Designing a nanobody against a DSBA-like thioredoxin domain from Dorea

The target is a DSBA-like thioredoxin domain from Dorea, with this sequence: MQIRIKFFMDYVCEWCYLGYGILKDLRKAYDFDLELYPIEIHPDIPENGMPMIWHVHNKKKWTDQLNQLGEPYGIHFINKETFSNTKNALILGQYAKTTGKMSDYTDCLWDSYMVKGMNISDKTAIYSIGHNAGFSDEQMNTAFEDPIYYAALERNQQYQHSFGTDQVPAFVINEKYIMIGAQSKDTWEQLFQKIKEEQS

The starting nanobody, numbered sequentially rather than by an antibody scheme: QVQLVETGGGLVQAGGSLRLSCATSGFTVKDKYAGWYRQAPGKERELVASINSDGSIRYADSVKGRFTISRDNAKNTISLEMNSLKPDDTAVYYCNIRETDPVYELNWGQGTQVTVSS

In silico complex, binder last:
């Protein structure tokens, strides 16, 4: 069974982190290729981020609901204070994709933001995260100075639109199926079973 | 299961107009994402215009101000009014409507050919 998943995501997005965690759990029983496509869904967030309460009125209820859904998968969310600007995180993510370290970088980035509550708008925080993912200062300086990674973000958005969606998380499976949102493990397994039957 | 039929294409001179229509059966277009796409020979399919579930509309830069997407819930149709057509608009045009389920199959019909002569 050949399964290829294109995952359109933003690092600010809690539902993207949940969906990512569900897929990591599914990988224990299923083999699939996973390709992440960085999308900036909130370009209007100030350069240094903004208070999370301006985004979500009841932060505790929001965080409690996410943790309830994440618990079966070992996923934990801190009750964050900051709704971060993700331009720099996404640019470095696009660079990481070209180096084969996308998974390591994404793990470090989401751990820092979703679990530890770091303001990932802060470039000093991004460099710290990049070091943990195995990048040198020189590599990261090159990434932020090269316009190709900024152009790639723009192309990712156009590519997502070509599949008829502008939401995150969004998953395109075998260029045939679309999944919107962080759907349950059971929903994923039903889709995988359908694909298996089609390929037999 | 999903039945989409594109109509309204044809041959037209530059500066002319066409109105494309997308008829659906088996489900309603109300409150769904719908889009018009095009594919020119040797090029990738691109989004031309879309209308979101909340009614918000997006246009590709190349068609902005010239094309208008609309939804008619009573007729269960999505339309694309194309004005001031240019040779670069020549392509097969497809409609697509996202189902209400969070998991759905992306299906493309045969499309309708639009040819703009200079």
């Amino acid at each position: 069974m050949q399964i290829r998943i294109k995952f359109f995501m933003d690092y600010v997005c809690e539902w993207c982190y949940l969906g990512y965690g569900i897929l990591k759990d599914l990988r224990k029983a299923y083999d699939f290729d996973l390709e992440l496509y960085p999308i900036e869904i909130h370009p209007d967030i100030p350069e240094n981020g903004m208070p999370m309460i301006w985004h979500v009125h009841n932060k505790k209820k929001w965080t409690d609901q996410l943790n309830q859904l994440g618990e079966p998968y070992g996923i934990h969310f801190i009750n964050k204070e900051t709704f971060s600007n993700t331009k720099n995180a996404l640019i470095l993510g696009q660079y990481a994709k070209t180096t084969g370290k996308m998974s390591d970088y994404t793990d470090c980035l989401w751990d820092s933001y979703m679990v530890k509550g770091m303001n990932i708008s802060d470039k000093t925080a991004i460099y710290s995260i990049g070091h943990n993912a195995g990048f040198s200062d020189e590599q990261m300086n090159t990434a932020f100075e090269d316009p190709i990674y900024y152009a790639a973000l723009e192309r990712n958005q156009q590519y997502q639109h070509s599949f008829g969606t502008d939401q995150v998380p969004a998953f395109v499976i075998n260029e045939k199926y679309i999944m919107i949102g962080a759907q349950s493990k059971d929903t994923w397994e039903q889709l995988f079973q359908k694909i298996k039957e089609e390929q037999s | 299961q999903v039945q989409l039929v594109e109509t309204g294409g044809g041959l037209v001179q530059a500066g002319g107009s066409l109105r494309l229509s997308c008829a659906t059966s088996g489900f309603t277009v109300k409150d769904k994402y719908a889009g018009w796409y095009r594919q020119a020979p040797g090029k990738e399919r691109e989004l031309v215009a879309s209308i979101n579930s909340d009614g918000s509309i997006r246009y590709a830069d190349s068609v902005k101000g010239r094309f208008t997407i609309s939804r008619d819930n009573a007729k269960n149709t999505i339309s694309l009014e194309m004005n001031s057509l240019k040779p670069d608009d020549t392509a097969v045009y497809y409609c697509n409507i996202r189902e209400t389920d969070p998991v759905y199959e992306l299906n493309w019909g045969q499309g309708t050919q639009v040819t703009v002569s200079s």

All structures and binding effects here are model predictions, and experiments might show something different.

1. The first candidate changes the nanobody's Y to I at position 104, in CDR3, and is predicted to be very harmful. In the parent (the best design so far), Y104 forms a backbone-to-backbone hydrogen bond with I178, on a target strand, and lies against its side chain. With isoleucine, the model cannot place the nanobody reliably. Both residues are hydrophobic, so the ring's broad, flat shape may be what counts.

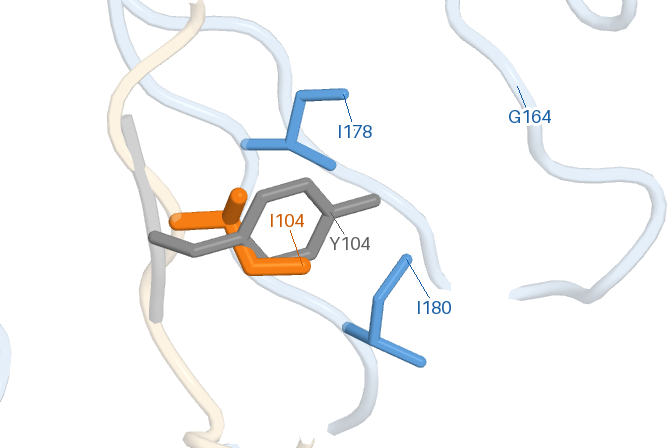
Y to I at position 104 near target G164, I178 and I180, with the old side chain in gray, the new one in orange and the target's residues in blue. These views use one predicted model apiece and draw its polar contacts as dashes; the discussion ignores those that don't recur across predictions.

2. Changing Y to R at position 104 is expected to reduce affinity. Again no trustworthy binding arrangement emerges. Arginine is long and has a flat tip, but it is also flexible and charged, probably a poor substitute for a ring beside the target's nonpolar I178.

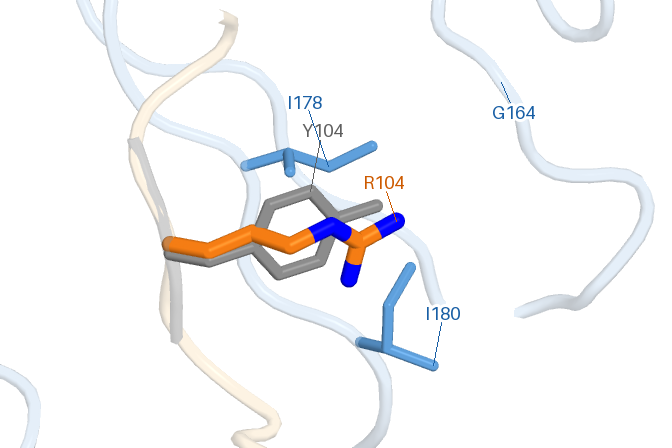
Y to R at position 104, shown with target G164, I178 and I180.

3. For L to N at position 106, also in CDR3, the predicted effect is about neutral. Like leucine, asparagine touches target K176 and I178 and keeps the backbone hydrogen bond to K176, although nanobody L47 loses contact with target H161. The two side chains are similar in size, which may make the exchange easy. The parent stays as it is.

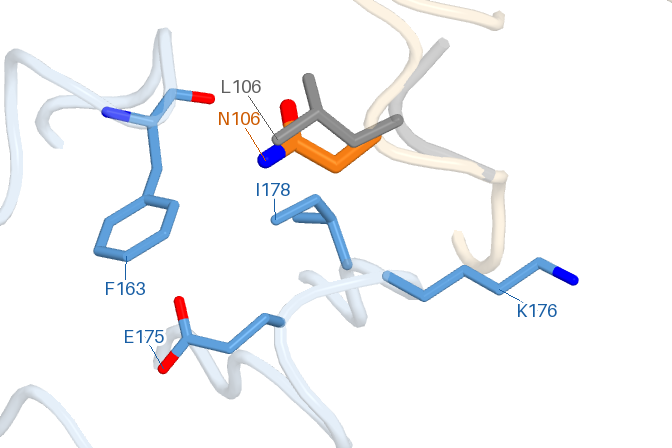
L to N at position 106, beside target F163, E175, K176 and I178.

4. The calculation favors T to D at position 100. Neither residue at this CDR3 position makes lasting contact with the target, so the contacts do not explain the gain. An effect on the loop's shape or charge is possible. This candidate becomes the parent.

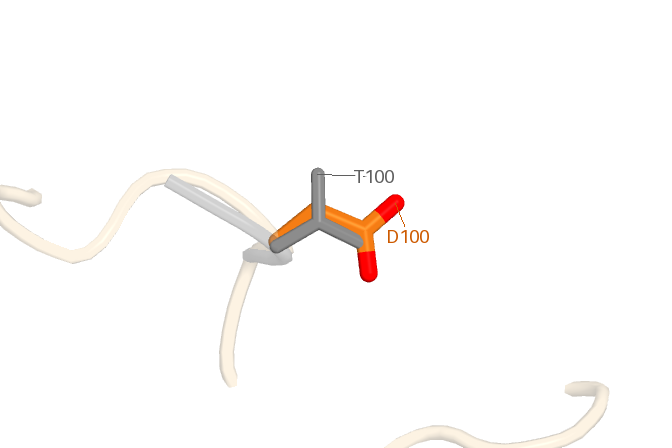
T to D at position 100, with no target residue near enough to draw.

5. Replacing Y with W at position 104 is predicted to be harmless, without being an improvement. Tryptophan keeps the backbone bond and side-chain contact with target I178, and its larger ring also reaches I180. This supports the idea that the site suits an aromatic residue, though the extra reach earns nothing. Y104 stays.

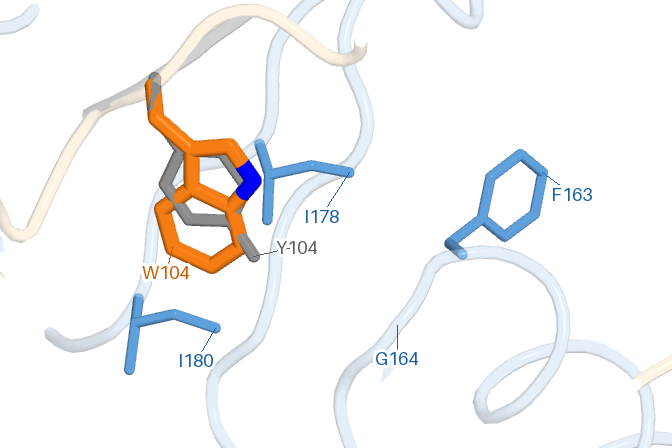
Y to W at position 104, shown with target F163, G164, I178 and I180.

6. In CDR2, R to K at position 58 is expected to leave affinity about the same. The parent's arginine forms a salt bridge with target D166 and rests against H161. Lysine keeps the salt bridge and gives up the histidine contact, suggesting that either positive side chain serves here. The mutation is not kept.

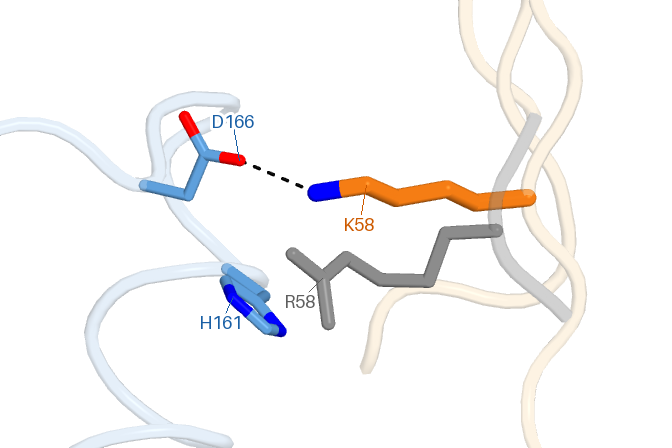
R to K at position 58, near target H161 and D166.

7. Shortening E to D at position 105 is computed to be highly unfavorable. In the parent, this CDR3 glutamate lies along target K176 and Y177 and makes a salt bridge with K176. With aspartate, the model no longer finds a convincing complex. The charge is unchanged, so the likely problem is reach: a side chain shorter by one carbon may be unable to make the same interactions.

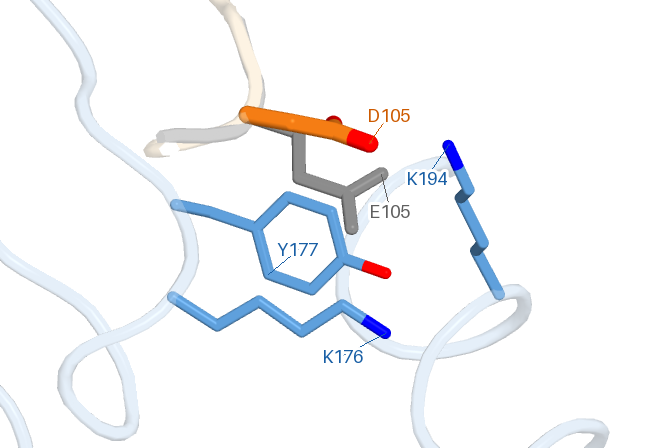
E to D at position 105, shown with target K176, Y177 and K194.

8. L to N at position 106, now made in the parent carrying D100, is predicted to be helpful. Leucine here touches target F163 and I178. Asparagine keeps the I178 contact and the backbone bond to K176, and its amide allows a hydrogen bond to the backbone of F163.

The framework contacts shift too. Nanobody R45 now leans on target S162 and hydrogen-bonds to its backbone, and W108 meets F163, while Y33 leaves target G164 and Y37 leaves S162. The new hydrogen bonds, which did not appear in candidate 3, may explain why the same mutation fares differently on this parent. N106 is carried forward.

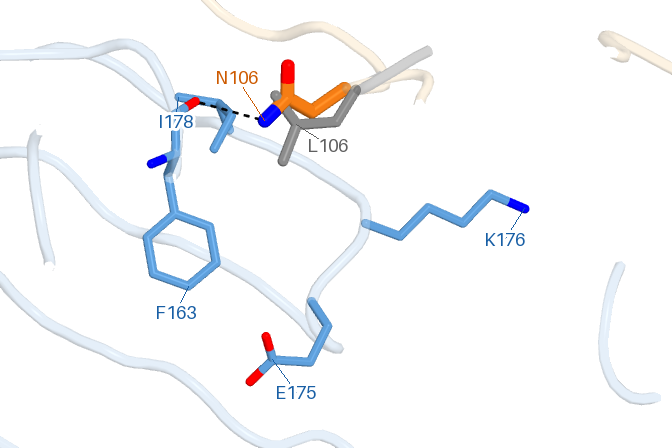
L to N at position 106, with target F163, E175, K176 and I178.

9. The calculation is indifferent to D to R at position 54. This reverses a charge in CDR2, but neither side chain engages the target consistently, which probably explains the lack of effect. The parent keeps D54.

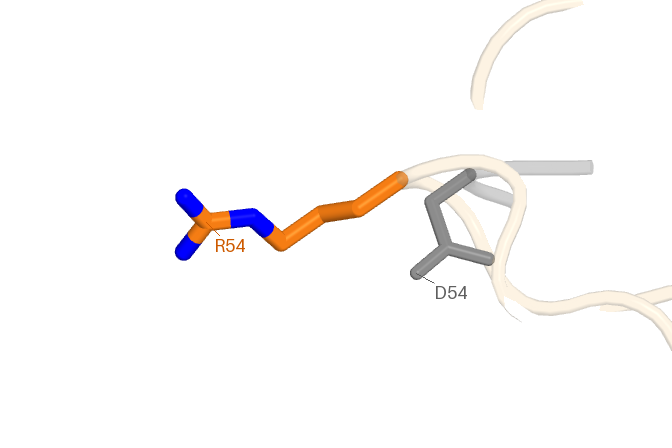
D to R at position 54, with no target residue close enough to show.

10. Changing D to T at position 101 is expected to enhance affinity. Neither residue holds a contact with the target, and the neighboring nanobody P102 actually loses its contact with target Q183, so the interface offers no clear explanation. Removing a negative charge beside D100 might help CDR3 settle into its bound shape. The new parent carries D100, T101 and N106.

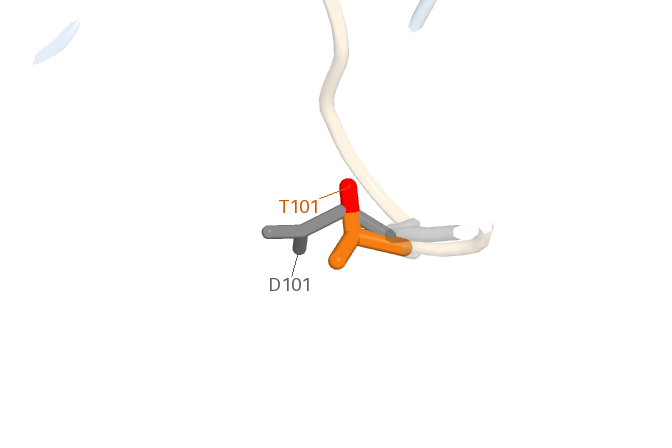
D to T at position 101, with no target residue within drawing range.

11. The predicted effect of Y to N at position 104 is strongly negative. Tyrosine's backbone bond and side-chain contact with target I178 give way to an uncertain placement of the nanobody. Asparagine is small and polar, with little surface to set against an isoleucine. Among the residues tried here, only the aromatic ones support a well-defined complex.

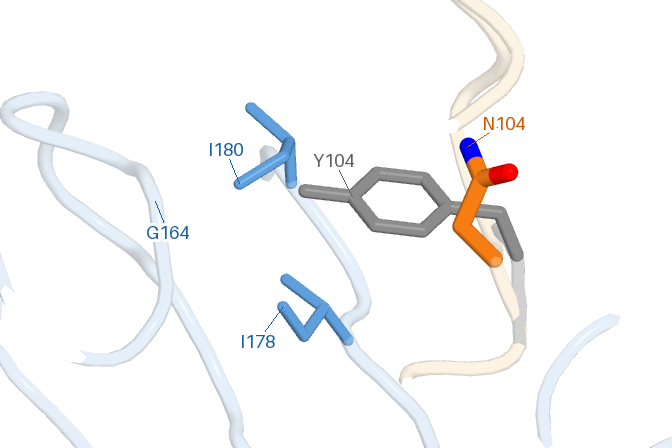
Y to N at position 104, near target G164, I178 and I180.

12. D to R at position 54, made on the current parent, is again predicted to be harmless. The position still has no stable partner on the target. Nanobody V103 picks up a contact with target Q183, but this brings no clear benefit, and the mutation is left out.

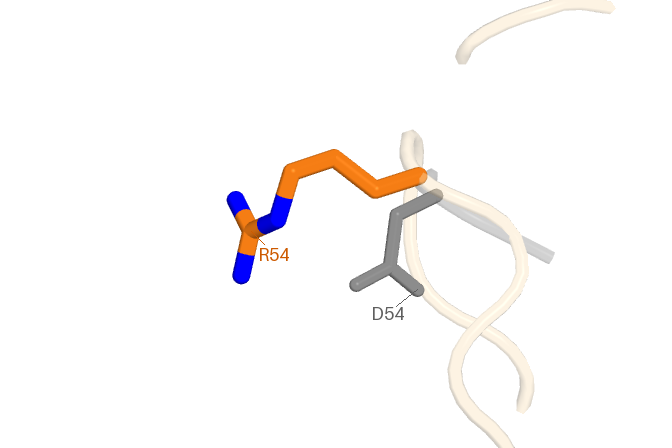
D to R at position 54, where no target residue is close enough to appear.

13. The calculation strongly disfavors N to G at position 106. The backbone hydrogen bond to target K176 survives, but removing the side chain takes away both the bond to F163 and the contact with I178. Backbone pairing alone seems insufficient here, and glycine may also make the segment too flexible.

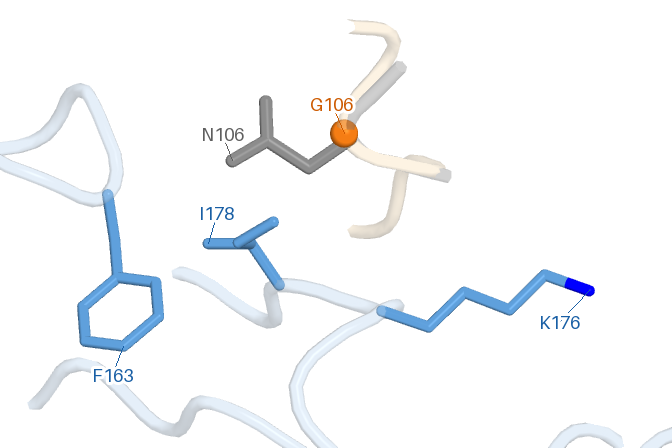
N to G at position 106, shown with target F163, K176 and I178.

14. Swapping I for L at position 57 is computed to make little difference. Neither residue at this CDR2 position stays in touch with the target, and their size and hydrophobicity are much alike. The parent is unchanged.

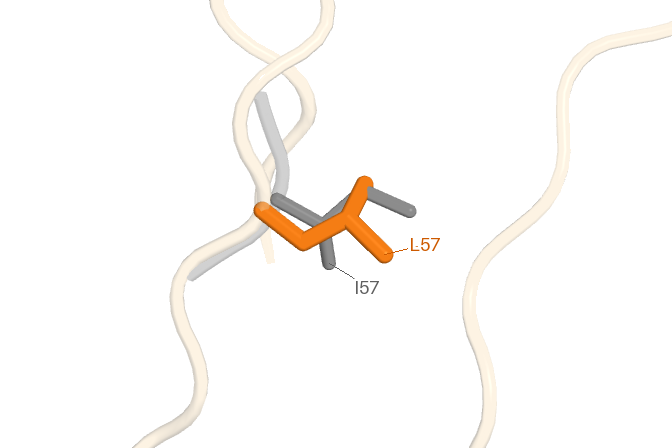
I to L at position 57, with no target residue near enough to include.

15. Enlarging V to F at position 103 is expected to reduce affinity sharply. Valine, in CDR3, sits against M179 on the target strand. Phenylalanine keeps that contact and extends to T187, Q190 and L191 on a target helix, while framework E44 loses its contact with target Y159. The added contacts do not explain the drop, but the bulky ring may push the nanobody out of its preferred orientation.

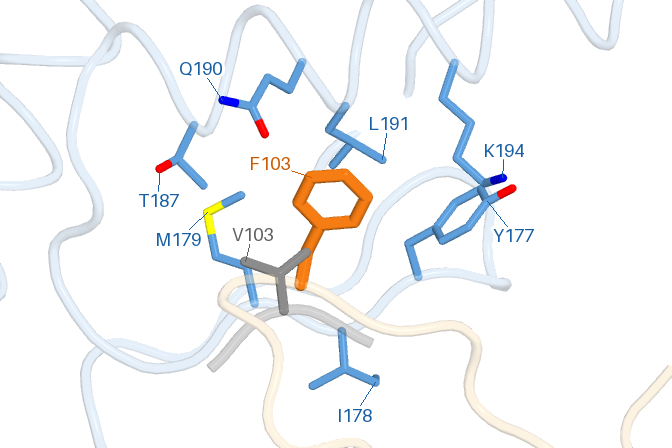
V to F at position 103, among target Y177, I178, M179, T187, Q190, L191 and K194.

16. Changing N back to L at position 106 is computed to be unfavorable. Leucine touches target F163 and I178 and keeps the backbone bond to K176, but its side chain cannot hydrogen-bond to F163. Nanobody R45 also loses its bond to target S162, and E44 comes away from Q158 and Y159. As in candidate 8, asparagine seems to help the framework sit against the target helix.

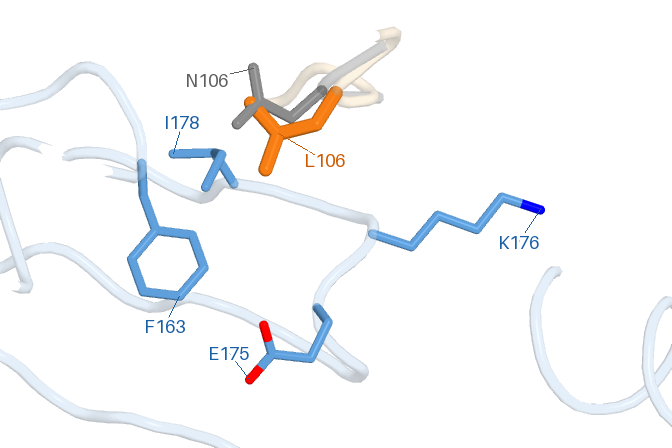
N to L at position 106, beside target F163, E175, K176 and I178.

The best design overall is candidate 10, which combines T to D at position 100, D to T at position 101 and L to N at position 106. It is predicted to bind far better than the starting nanobody, and the model is confident about its interface.

Its sequence is: QVQLVETGGGLVQAGGSLRLSCATSGFTVKDKYAGWYRQAPGKERELVASINSDGSIRYADSVKGRFTISRDNAKNTISLEMNSLKPDDTAVYYCNIREDTPVYENNWGQGTQVTVSS

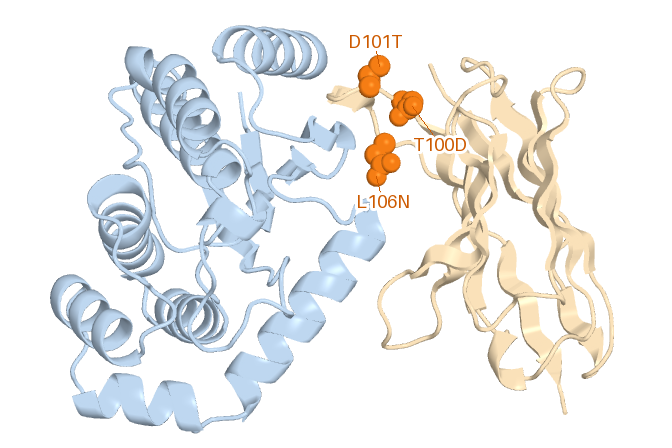
The final complex, with the target in pale blue, the nanobody in pale orange and the side chains that differ from the start as orange spheres.

Against this target, the predictions favor a CDR3 that runs along the strand from K176 to I180, with backbone hydrogen bonds from nanobody P102 to I180, Y104 to I178 and N106 to K176. They favor a compact valine at position 103 against target M179, an aromatic Y or W at 104 against I178, and glutamate at 105 to reach K176 and Y177. At 106 they prefer asparagine, which can bond to the backbone of target F163, though its advantage appears only in designs carrying D100.

The framework supplies the rest of the modelled interface, with nanobody E44 at target Q158 and Y159, R45 at S162, W108 at F163 and Y37 at G164. None of these was mutated, so their preferences are untested. D100 and T101 are favored without any lasting target contact, while the CDR2 mutations tried make little difference.

The predictions argue against F at nanobody position 103, I, R or N at 104, D at 105 and G at 106. Along this strand they reward side chains of suitable shape and length, and simply touching more of the target is no guarantee of a gain.